# Reading a nanobody interface, edit by edit

The starting design is a nanobody of 119 residues, modelled against a monocarboxylate permease-like protein from leotiomyceta. The target sequence may be just one domain of that protein.

Starting design: QVQLQESGGGLVQAGGSLRLSCAASGISISGKVLAWYRQTPGKQRERIAIIFPNGEIYYVDSVKGRFTISRDDAKNTMYLQMNSLIPEDTAVYYCNLAFAISSDIFEFWGRGTQVTVSS

Target: MNSDHPDIDDTSSRLMASQTPTMDLTDHLKMVYAAYRHTSDIDAKGAFFSPSCYQICRPKPSFAAHDRETIVRYLHEYAPTNKEVASESKRKPKKSNFYTIRPLEDTEFEFGNDEQTTPAGFASAEEVKRKARAEGWVGMRVDLWDESLDDASDGKEDLLVKVQYWWRREEGIWIQIFHDIMYMGPRDGTEGINGEILV

Computed backbone of the complex, before any changes:
């Protein structure tokens, strides 16, 4: 899965230019996230979560979860039905959904406050931080937003969601262990600044 | 089962007022993004007002100053106060609820309520 080899030097890198390059962890997590995002079957999406995956939602702490089963249940409960989607599709505004994904900066290694974390089963936000360090969690920042394709507006009123995803190693693979939904609000001009805009 | 139900539509004279309500069941509106859309025959549904969980509110120019969106989380209901109505406001009005879980944005729609503004 992740093969962080500190003995690789610049000379080795030039010799490996004639071979398939080894993907670093950042590129790997971007690829795994894209696979997760583009999986439409909700039960199959659940395979990307650790059985012990946590979720916090800072705008609505009651959407917290302490296991994969709860997160998957939320996805099922709120997914639109096929009948509603089919009957409304031609009359709804056309929108595109975009995202960026990037590694975290050092100051982004934090997990909110106790009111946001205790609904997920922790004694405190500091307990989450200690667990993340002890277990070697690696975080990525995802900004997700929509854009109205036919709207003449500048789109600042469209929805922006800021999420930090955390992975840890389990049985040789990197798997999602913690979802931190940090923001659900208007586009604020920060989307797209620090990464390639993807769909 | 999530349902959004609009009410308060009807026939009103130009210059008049209406208050639309959108009652949610099977989901709490707390922490969600709420919006009003309207649609005239043959046109795409347009978002006219939106309120975010952080309290920020936006309106399209055609209704700004005349319409007010609000939410009452305790009653699980959002509202649209419509003042100084003009015939161009004639449309079916839909409430909309959106939010994110993990990487997905989820969206629910009401069935709509007709507003007709007569000259």
């Amino acid at each position: 899965m992740n093969s962080d080899h500190p003995d690789i030097d610049d000379t080795s890198s030039r010799l490996m230019a004639s071979q398939t390059p080894t993907m670093d962890l950042t590129d790997h997590l971007k690829m795994v996230y894209a696979a997760y995002r583009h999986t439409s079957d909700i039960d199959a999406k659940g395979a990307f979560f650790s059985p012990s995956c946590y979720q916090i939602c800072r705008p609505k702490p009651s959407f917290a979860a302490h296991d994969r089963e709860t997160i998957v249940r939320y996805l099922h409960e709120y997914a639109p039905t096929n009948k509603e989607v089919a009957s409304e599709s031609k009359r709804k505004p056309k929108k595109s959904n975009f995202y960026t994904i990037r590694p975290l900066e050092d100051t982004e290694f934090e997990f909110g406050n106790d009111e946001q974390t205790t609904p997920a089963g922790f004694a405190s936000a500091e307990e989450v931080k200690r667990k993340a360090r002890a277990e070697g969690w690696v975080g990525m920042r995802v900004d997700l937003w929509d854009e109205s394709l036919d709207d003449a507006s500048d789109g600042k009123e469209d929805l922006l969601v800021k999420v930090q995803y955390w992975w840890r190693r389990e049985e040789g693979i990197w798997i999602q262990i913690f979802h931190d939904i940090m923001y659900m609000g208007p586009r604020d001009g920060t989307e797209g600044i620090n990464g390639e805009i993807l769909v | 089962q999530v349902q959004l139900q609009e009410s308060g539509g009807g026939l009103v004279q130009a210059g008049g007022s209406l208050r639309l309500s959108c009652a949610a069941s099977g989901i709490s509106i707390s922490g969600k993004v709420l919006a009003w859309y309207r649609q005239t025959p043959g046109k795409q549904r347009e978002r006219i007002a939106i309120i975010f969980p952080n309290g920020e509110i936006y309106y399209v120019d055609s209704v700004k100053g005349r319409f007010t969106i609000s939410r009452d989380d305790a009653k699980n209901t959002m509202y649209l106060q419509m003042n100084s109505l003009i015939p161009e406001d004639t449309a079916v009005y839909y409430c909309n609820l959106a939010f994110a879980i993990s990487s997905d944005i989820f969206e629910f729609w009401g069935r709509g309520t007709q507003v007709t503004v007569s000259s």

Numbering runs sequentially along each chain, not by an antibody scheme. The binder's CDR3 loop lies against target helix residues Y74, L75 and Y78, reaches strand residues V161 and M184, and makes polar contacts with Y36, K45 and Y165. CDR2 covers target E157, L159 and P186, CDR1 meets target K60 and F63, and the framework rests near target P93. All structures and outcomes here are computed, and none has been measured.

## Round 1: I50L

What do you predict I50L does to target engagement?

Result: Probably weaker engagement.

Binder I50, in CDR2, only grazes target E157, yet with leucine the complex cannot be modelled with confidence. Leucine keeps the size but moves the branch point, which might disturb the nanobody's own packing. The faint target contact does not explain the result, and I50 stays.

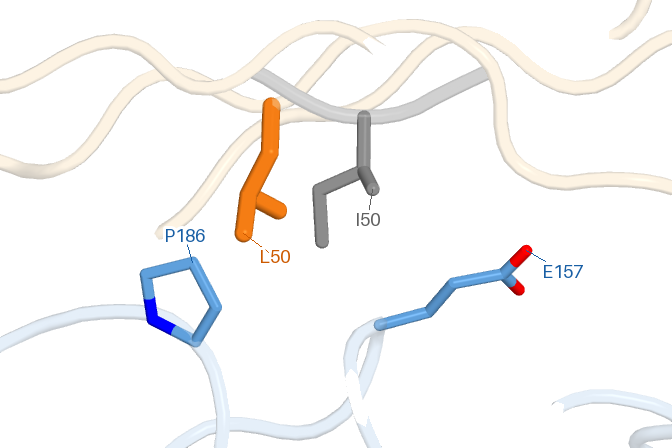
I50L beside target E157 and P186, with the old side chain gray, the new one orange and target residues blue. These views use one predicted model apiece and draw its polar contacts as dashes; some don't hold up in repeat predictions, and the text doesn't count them.

## Round 2: A100V

Does A100V strengthen binding to the target?

Result: Yes, predicted binding is stronger.

In CDR3, alanine and valine both sit against target V161 and M184. Valine's two extra methyl groups probably fill this hydrophobic patch more fully, although binder F99 loses its contact with target M184. A100V is carried forward.

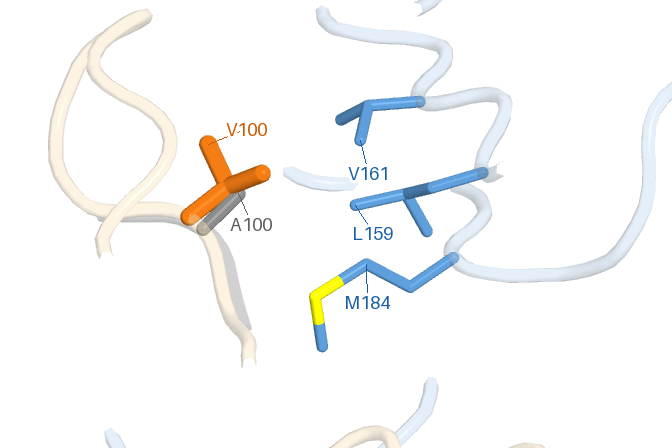
A100V with target L159, V161 and M184.

## Round 3: F52Y

With F52Y, is binding increased, decreased or unchanged?

Result: Greatly decreased, in the prediction.

Binder F52, in CDR2, lies on target L159, G185 and P186. Tyrosine adds only a hydroxyl, but no reliable bound arrangement emerges. Perhaps this largely nonpolar surface offers the hydroxyl neither room nor a partner. F52 stays.

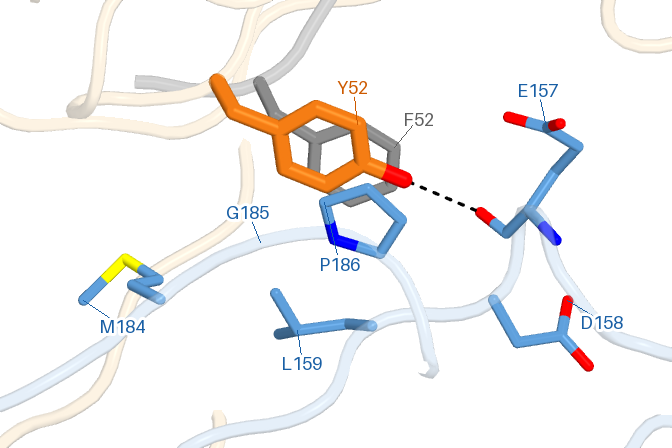
F52Y with target L159, M184, G185 and P186.

## Round 4: S102G

How would you characterise the impact of S102G on the bound state?

Result: It is predicted to be destabilised.

Binder S102, in CDR3, hydrogen-bonds to target H179 and, through its backbone, to target Y36. The glycine variant cannot be placed confidently. Losing the hydroxyl and loosening the backbone could both contribute, and the edit is dropped.

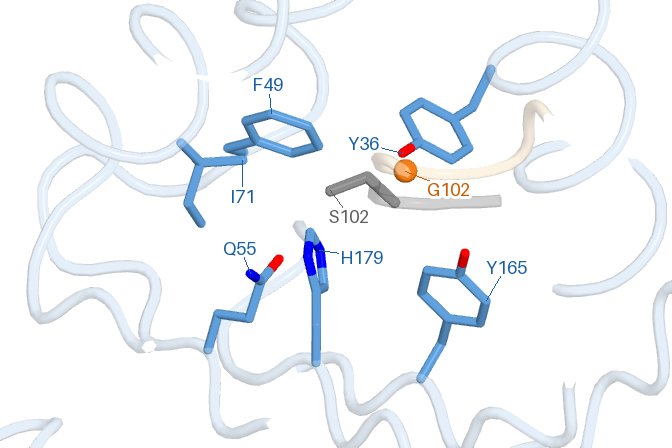
S102G with target Y36, Q55, Y165 and H179.

## Round 5: F99S+E107A+F108L

What consequence would you expect F99S+E107A+F108L to have for engagement?

Result: Engagement is predicted to weaken.

In the best design so far, CDR3 residues F99 and F108 touch target Y78, while E107 forms a salt bridge with target K95. The edits remove both rings and the charge, leaving the binding mode uncertain. No single edit can be blamed, and none is kept.

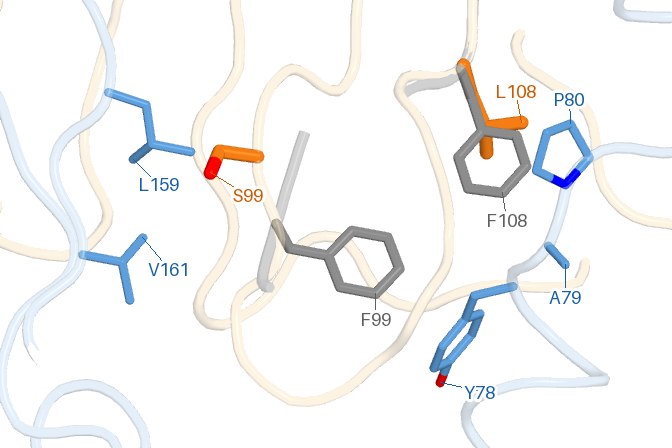
F99S and F108L, laid onto the earlier design's pose, with target Y78, A79 and P80.

## Round 6: K32T+Y58F+S103D

Does K32T+Y58F+S103D make the binder hold the target more strongly?

Result: Yes, predicted binding is much stronger.

In CDR3, S103 touches target Y33 and makes backbone hydrogen bonds to target R37 and Y165. Aspartate forms salt bridges with target R37 and K45, keeps the backbone bond to R37, and packs and hydrogen-bonds with target Y36. A carboxylate suits these two positive helix residues.

In CDR1, K32 has no stable contact, whereas T32 meets target K60, as binder I27 and S28 now do. Removing a positive charge may ease that approach. In CDR2, F58 keeps tyrosine's contacts with target E157 and P186. Elsewhere, binder S102 loses its bond to target H179.

The salt bridges are a plausible source of the gain, but the edits are not tested separately. All three are carried forward.

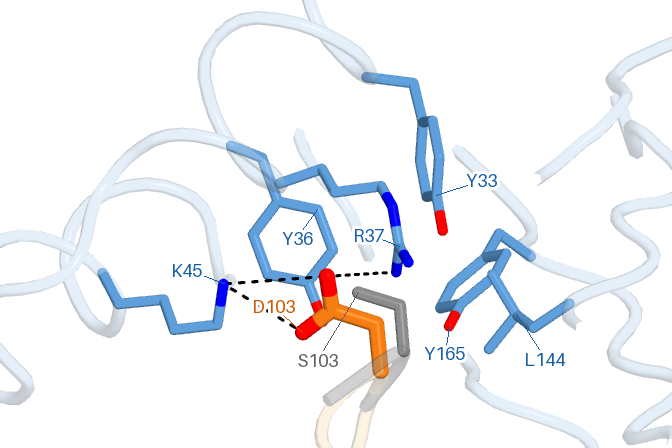
S103D with target Y33, Y36, R37 and K45.

## Round 7: I27L

Would you classify binding after I27L as increased, decreased or unchanged?

Result: About unchanged, as computed.

Binder I27, in CDR1, touches target K60 and Y78. Leucine keeps Y78 and trades K60 for target F63, apparently an even exchange. The best design so far retains I27.

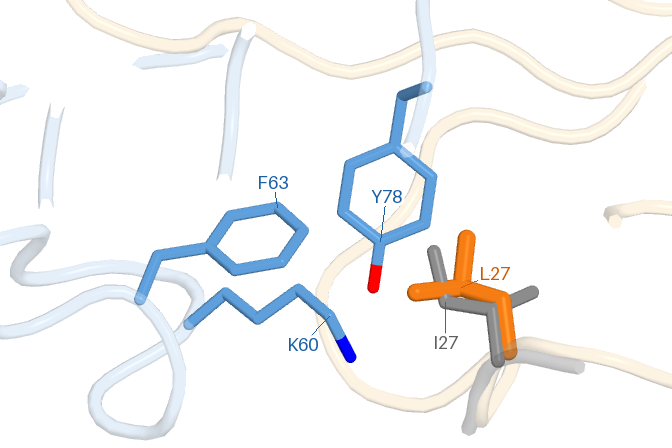
I27L with target K60, F63 and Y78.

## Round 8: F58K+F99V+D104E

What does F58K+F99V+D104E do to the bound state?

Result: Its predicted stability is essentially unaltered.

Binder K58 still lies against target E157 and P186, plausibly using its long hydrocarbon stem. V99 keeps target F63 but gives up Y78. Where binder D104 only brushes target K45 and L75, the longer glutamate packs against both and forms a salt bridge with K45. Gains and losses may cancel, and the edits are not kept.

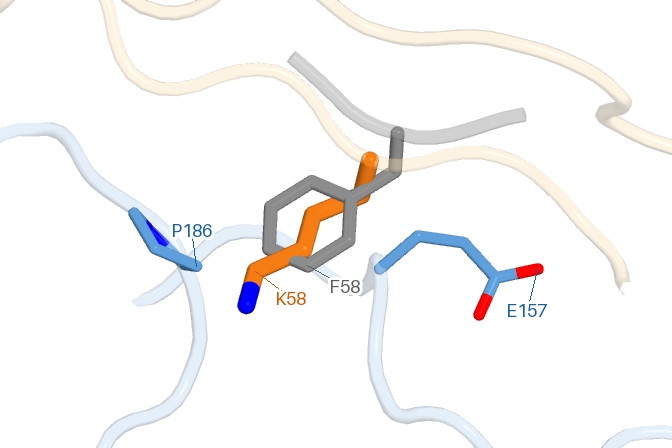
F58K with target E157 and P186.

## Round 9: F99L+I101P+F108Y

How do you expect engagement to respond to F99L+I101P+F108Y?

Result: Probably no real change.

Binder L99 keeps target F63 but loses Y78. P101 retains isoleucine's contacts with target F63, Y74 and Y78, loses L75, and adds a backbone hydrogen bond to Q55. Y108 swaps packing against target Y78 for a hydrogen bond to its backbone and a contact with target P80. Binder S102 also loses its bonds to target Y36 and Y165. CDR3 seems to rearrange without net benefit, and the edits are set aside.

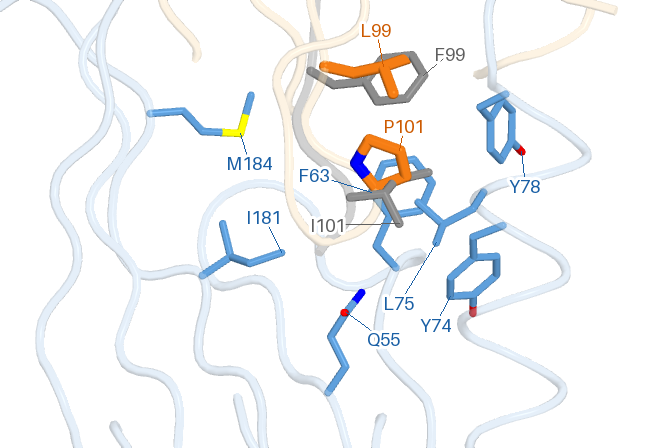
I101P and F99L with target Q55, F63, Y74, L75 and Y78.

## Round 10: P53L+F99M+I101L

Does P53L+F99M+I101L strengthen binding?

Result: No, predicted binding gets weaker.

Binder M99 and L101 keep their predecessors' partners. In CDR2, L53 holds target M184 but loses P59, while binder S102 and D103 each lose a hydrogen bond to target Y36. Losing proline's rigidity or shifting CDR3 could be responsible, but this round cannot separate them. The edits are dropped.

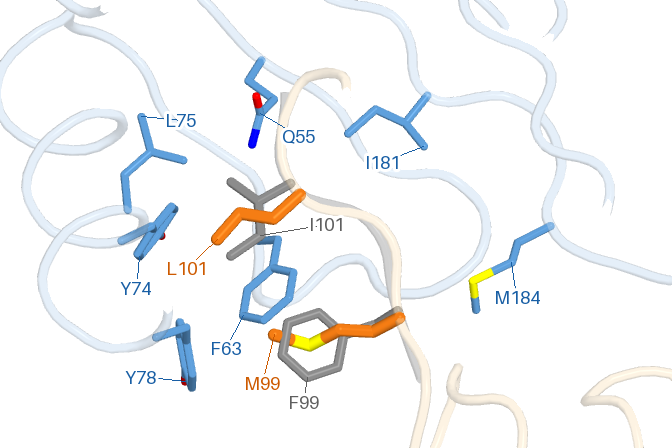
I101L and F99M with target F63, Y74, L75 and Y78.

## Round 11: I101Y

Does I101Y leave binding increased, decreased or unchanged?

Result: Predicted binding is roughly unchanged.

Tyrosine keeps target F63, Y74 and L75, loses Y78, and reaches Q55 and I71. Binder V2 and I27 also lose target Y78. This largely aromatic site seems able to house a bigger residue without rewarding it, so I101 stays.

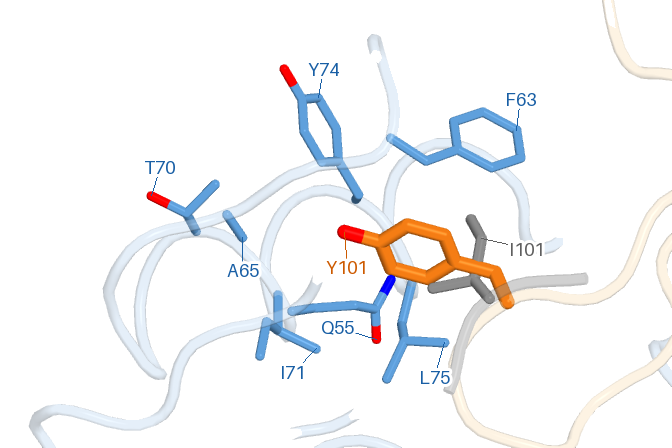
I101Y with target Q55, F63, I71, Y74 and L75.

## Round 12: D103E+I105G+E107T

How does the bound state fare with D103E+I105G+E107T?

Result: The modelled complex is destabilised.

Binder E103 keeps the salt bridges to target R37 and K45, but exchanges aspartate's hydrogen bonds to target Y36 and R37 for one to Y165. G105 gives up isoleucine's contact with target L159, and binder position 107 is marginal before and after. Framework residues Y37 and W109 also lose target P93. Keeping the charge pairs is apparently not enough here, and the edits are dropped.

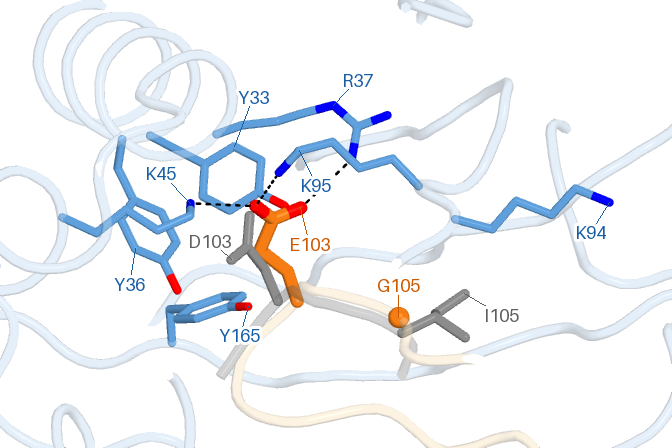
D103E and I105G with target Y36, R37, K45 and Y165.

## Round 13: I101A

What is your prediction for target engagement after I101A?

Result: Probably weaker engagement.

Binder I101 spans target F63, Y74, L75 and Y78, whereas alanine reaches only F63. Binder D103 also loses its salt bridge with target R37. Since the proline and tyrosine variants hold their ground, the likely requirement is enough nonpolar surface to reach across this cluster. I101 stays.

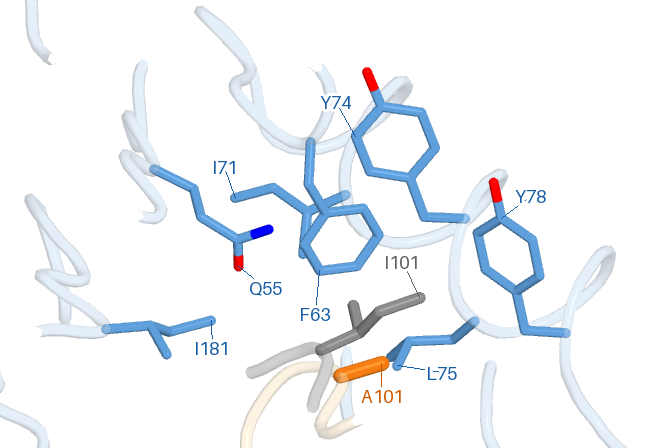
I101A with target F63, Y74, L75 and Y78.

## Round 14: S102R

Is binding stronger with S102R?

Result: No, it is predicted to weaken.

Binder S102 hydrogen-bonds to target Y36, Q55 and Y165. Arginine keeps a bond to Y36 and reaches target F49, I71, L75 and H179, but neighbouring binder D103 loses its backbone bonds to target Y36 and R37. A long, charged side chain in mostly nonpolar surroundings may cost more than its new contacts return. S102 stays.

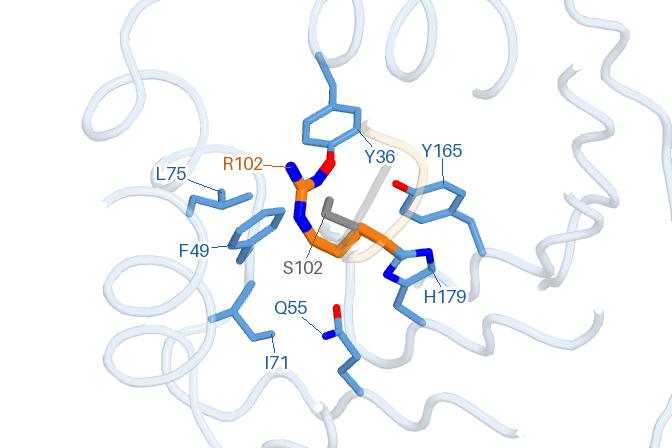
S102R with target Y36, F49, I71, L75 and H179.

## Round 15: P53F+F58I+D104V

Which describes binding after P53F+F58I+D104V: increased, decreased or unchanged?

Result: Decreased, according to the prediction.

Binder F53 keeps proline's partners, target P59 and M184. I58 holds target E157 but loses P186, and V104 packs against target K45 and L75, which aspartate only skims. The lost P186 contact or the missing proline may matter, but the contacts do not settle it. The edits are dropped.

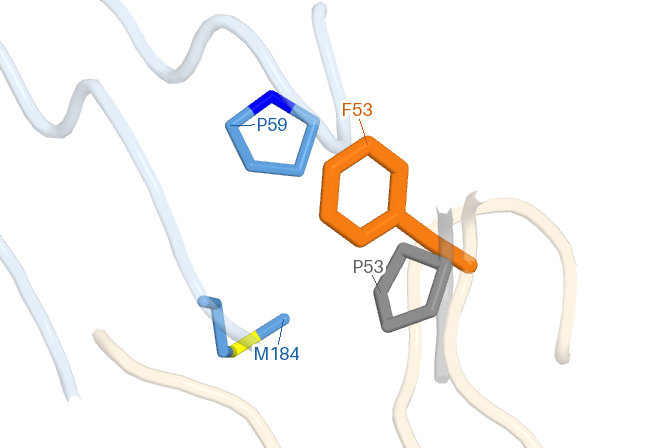
P53F with target P59 and M184.

## Round 16: N54M

How would you describe the effect of N54M on the bound state?

Result: Its computed stability stays about the same.

Binder N54, in CDR2, hardly reaches target Y183 and P186, and methionine finds no lasting contact. This position probably lies too near the rim for the extra hydrophobic surface to count. N54 stays.

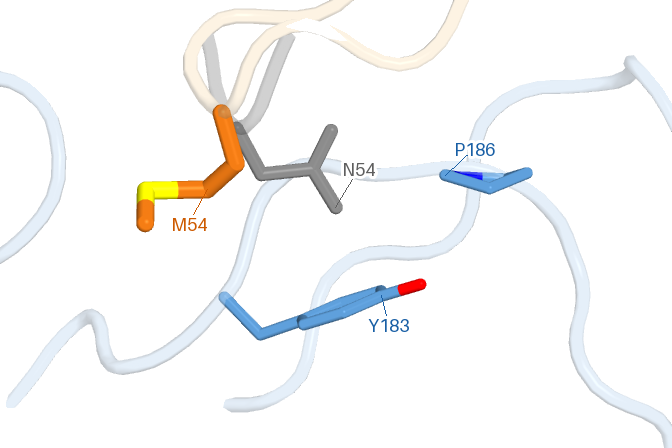
N54M with target Y183 and P186.

## Round 17: S28T+G31D+D103S

What would you expect S28T+G31D+D103S to do to engagement?

Result: Weaker engagement is predicted.

In CDR1, T28 keeps the backbone bond to target K60 and adds another hydrogen bond to it. D31 packs against target P59 and K60, which glycine only grazes. Binder S103 still hydrogen-bonds to target Y36 but cannot form the salt bridges with target R37 and K45. This supports a role for the charge at 103 without isolating it. The edits are not kept.

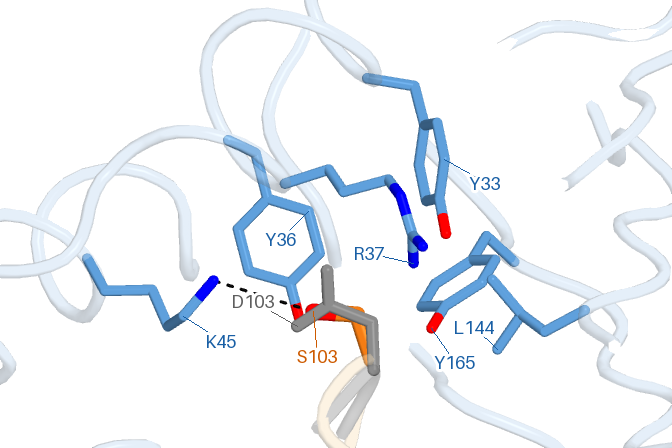
D103S with target Y36, R37, K45 and Y165.

## The best design and what the target favors

The best design overall comes from round 6 and carries K32T+Y58F+A100V+S103D. It is predicted to bind far better than the start, and its interface is modelled with confidence.

Final design: QVQLQESGGGLVQAGGSLRLSCAASGISISGTVLAWYRQTPGKQRERIAIIFPNGEIFYVDSVKGRFTISRDDAKNTMYLQMNSLIPEDTAVYYCNLAFVISDDIFEFWGRGTQVTVSS

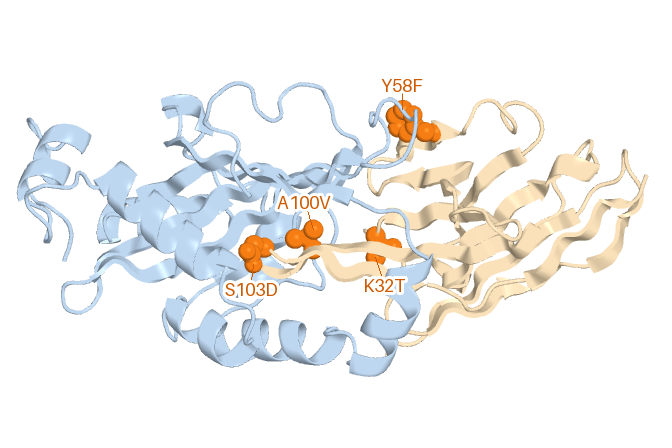
The whole final complex, with the target pale blue, the binder pale orange and the side chains that differ from the start as orange spheres.

The predictions favor a CDR3 that combines hydrophobic packing with a compact polar segment. Valine does better than alanine at binder position 100, against target V161 and M184. Position 101 wants enough nonpolar bulk to reach across the target's F63, Y74, L75 and Y78 cluster. Serine suits 102, and aspartate at 103 appears to suit target R37 and K45, though that evidence comes from combined edits. Binder I105 on target L159, and F106 and F108 on target Y78, extend the packing.

In CDR2, the predictions favor keeping I50 and especially F52, whose ring covers target L159, G185 and P186. Both combinations that replace binder P53 fare worse. In CDR1, neutral T32 sits against target K60, while the edits tried at binder positions 27 and 54 make little difference.

The predictions argue against tyrosine at binder position 52, alanine at 101, glycine or arginine at 102, and stripping several CDR3 contacts at once. They favor side chains that fill the hydrophobic patches while leaving the hydrogen bonds and salt bridges around target Y36, R37 and K45 in place.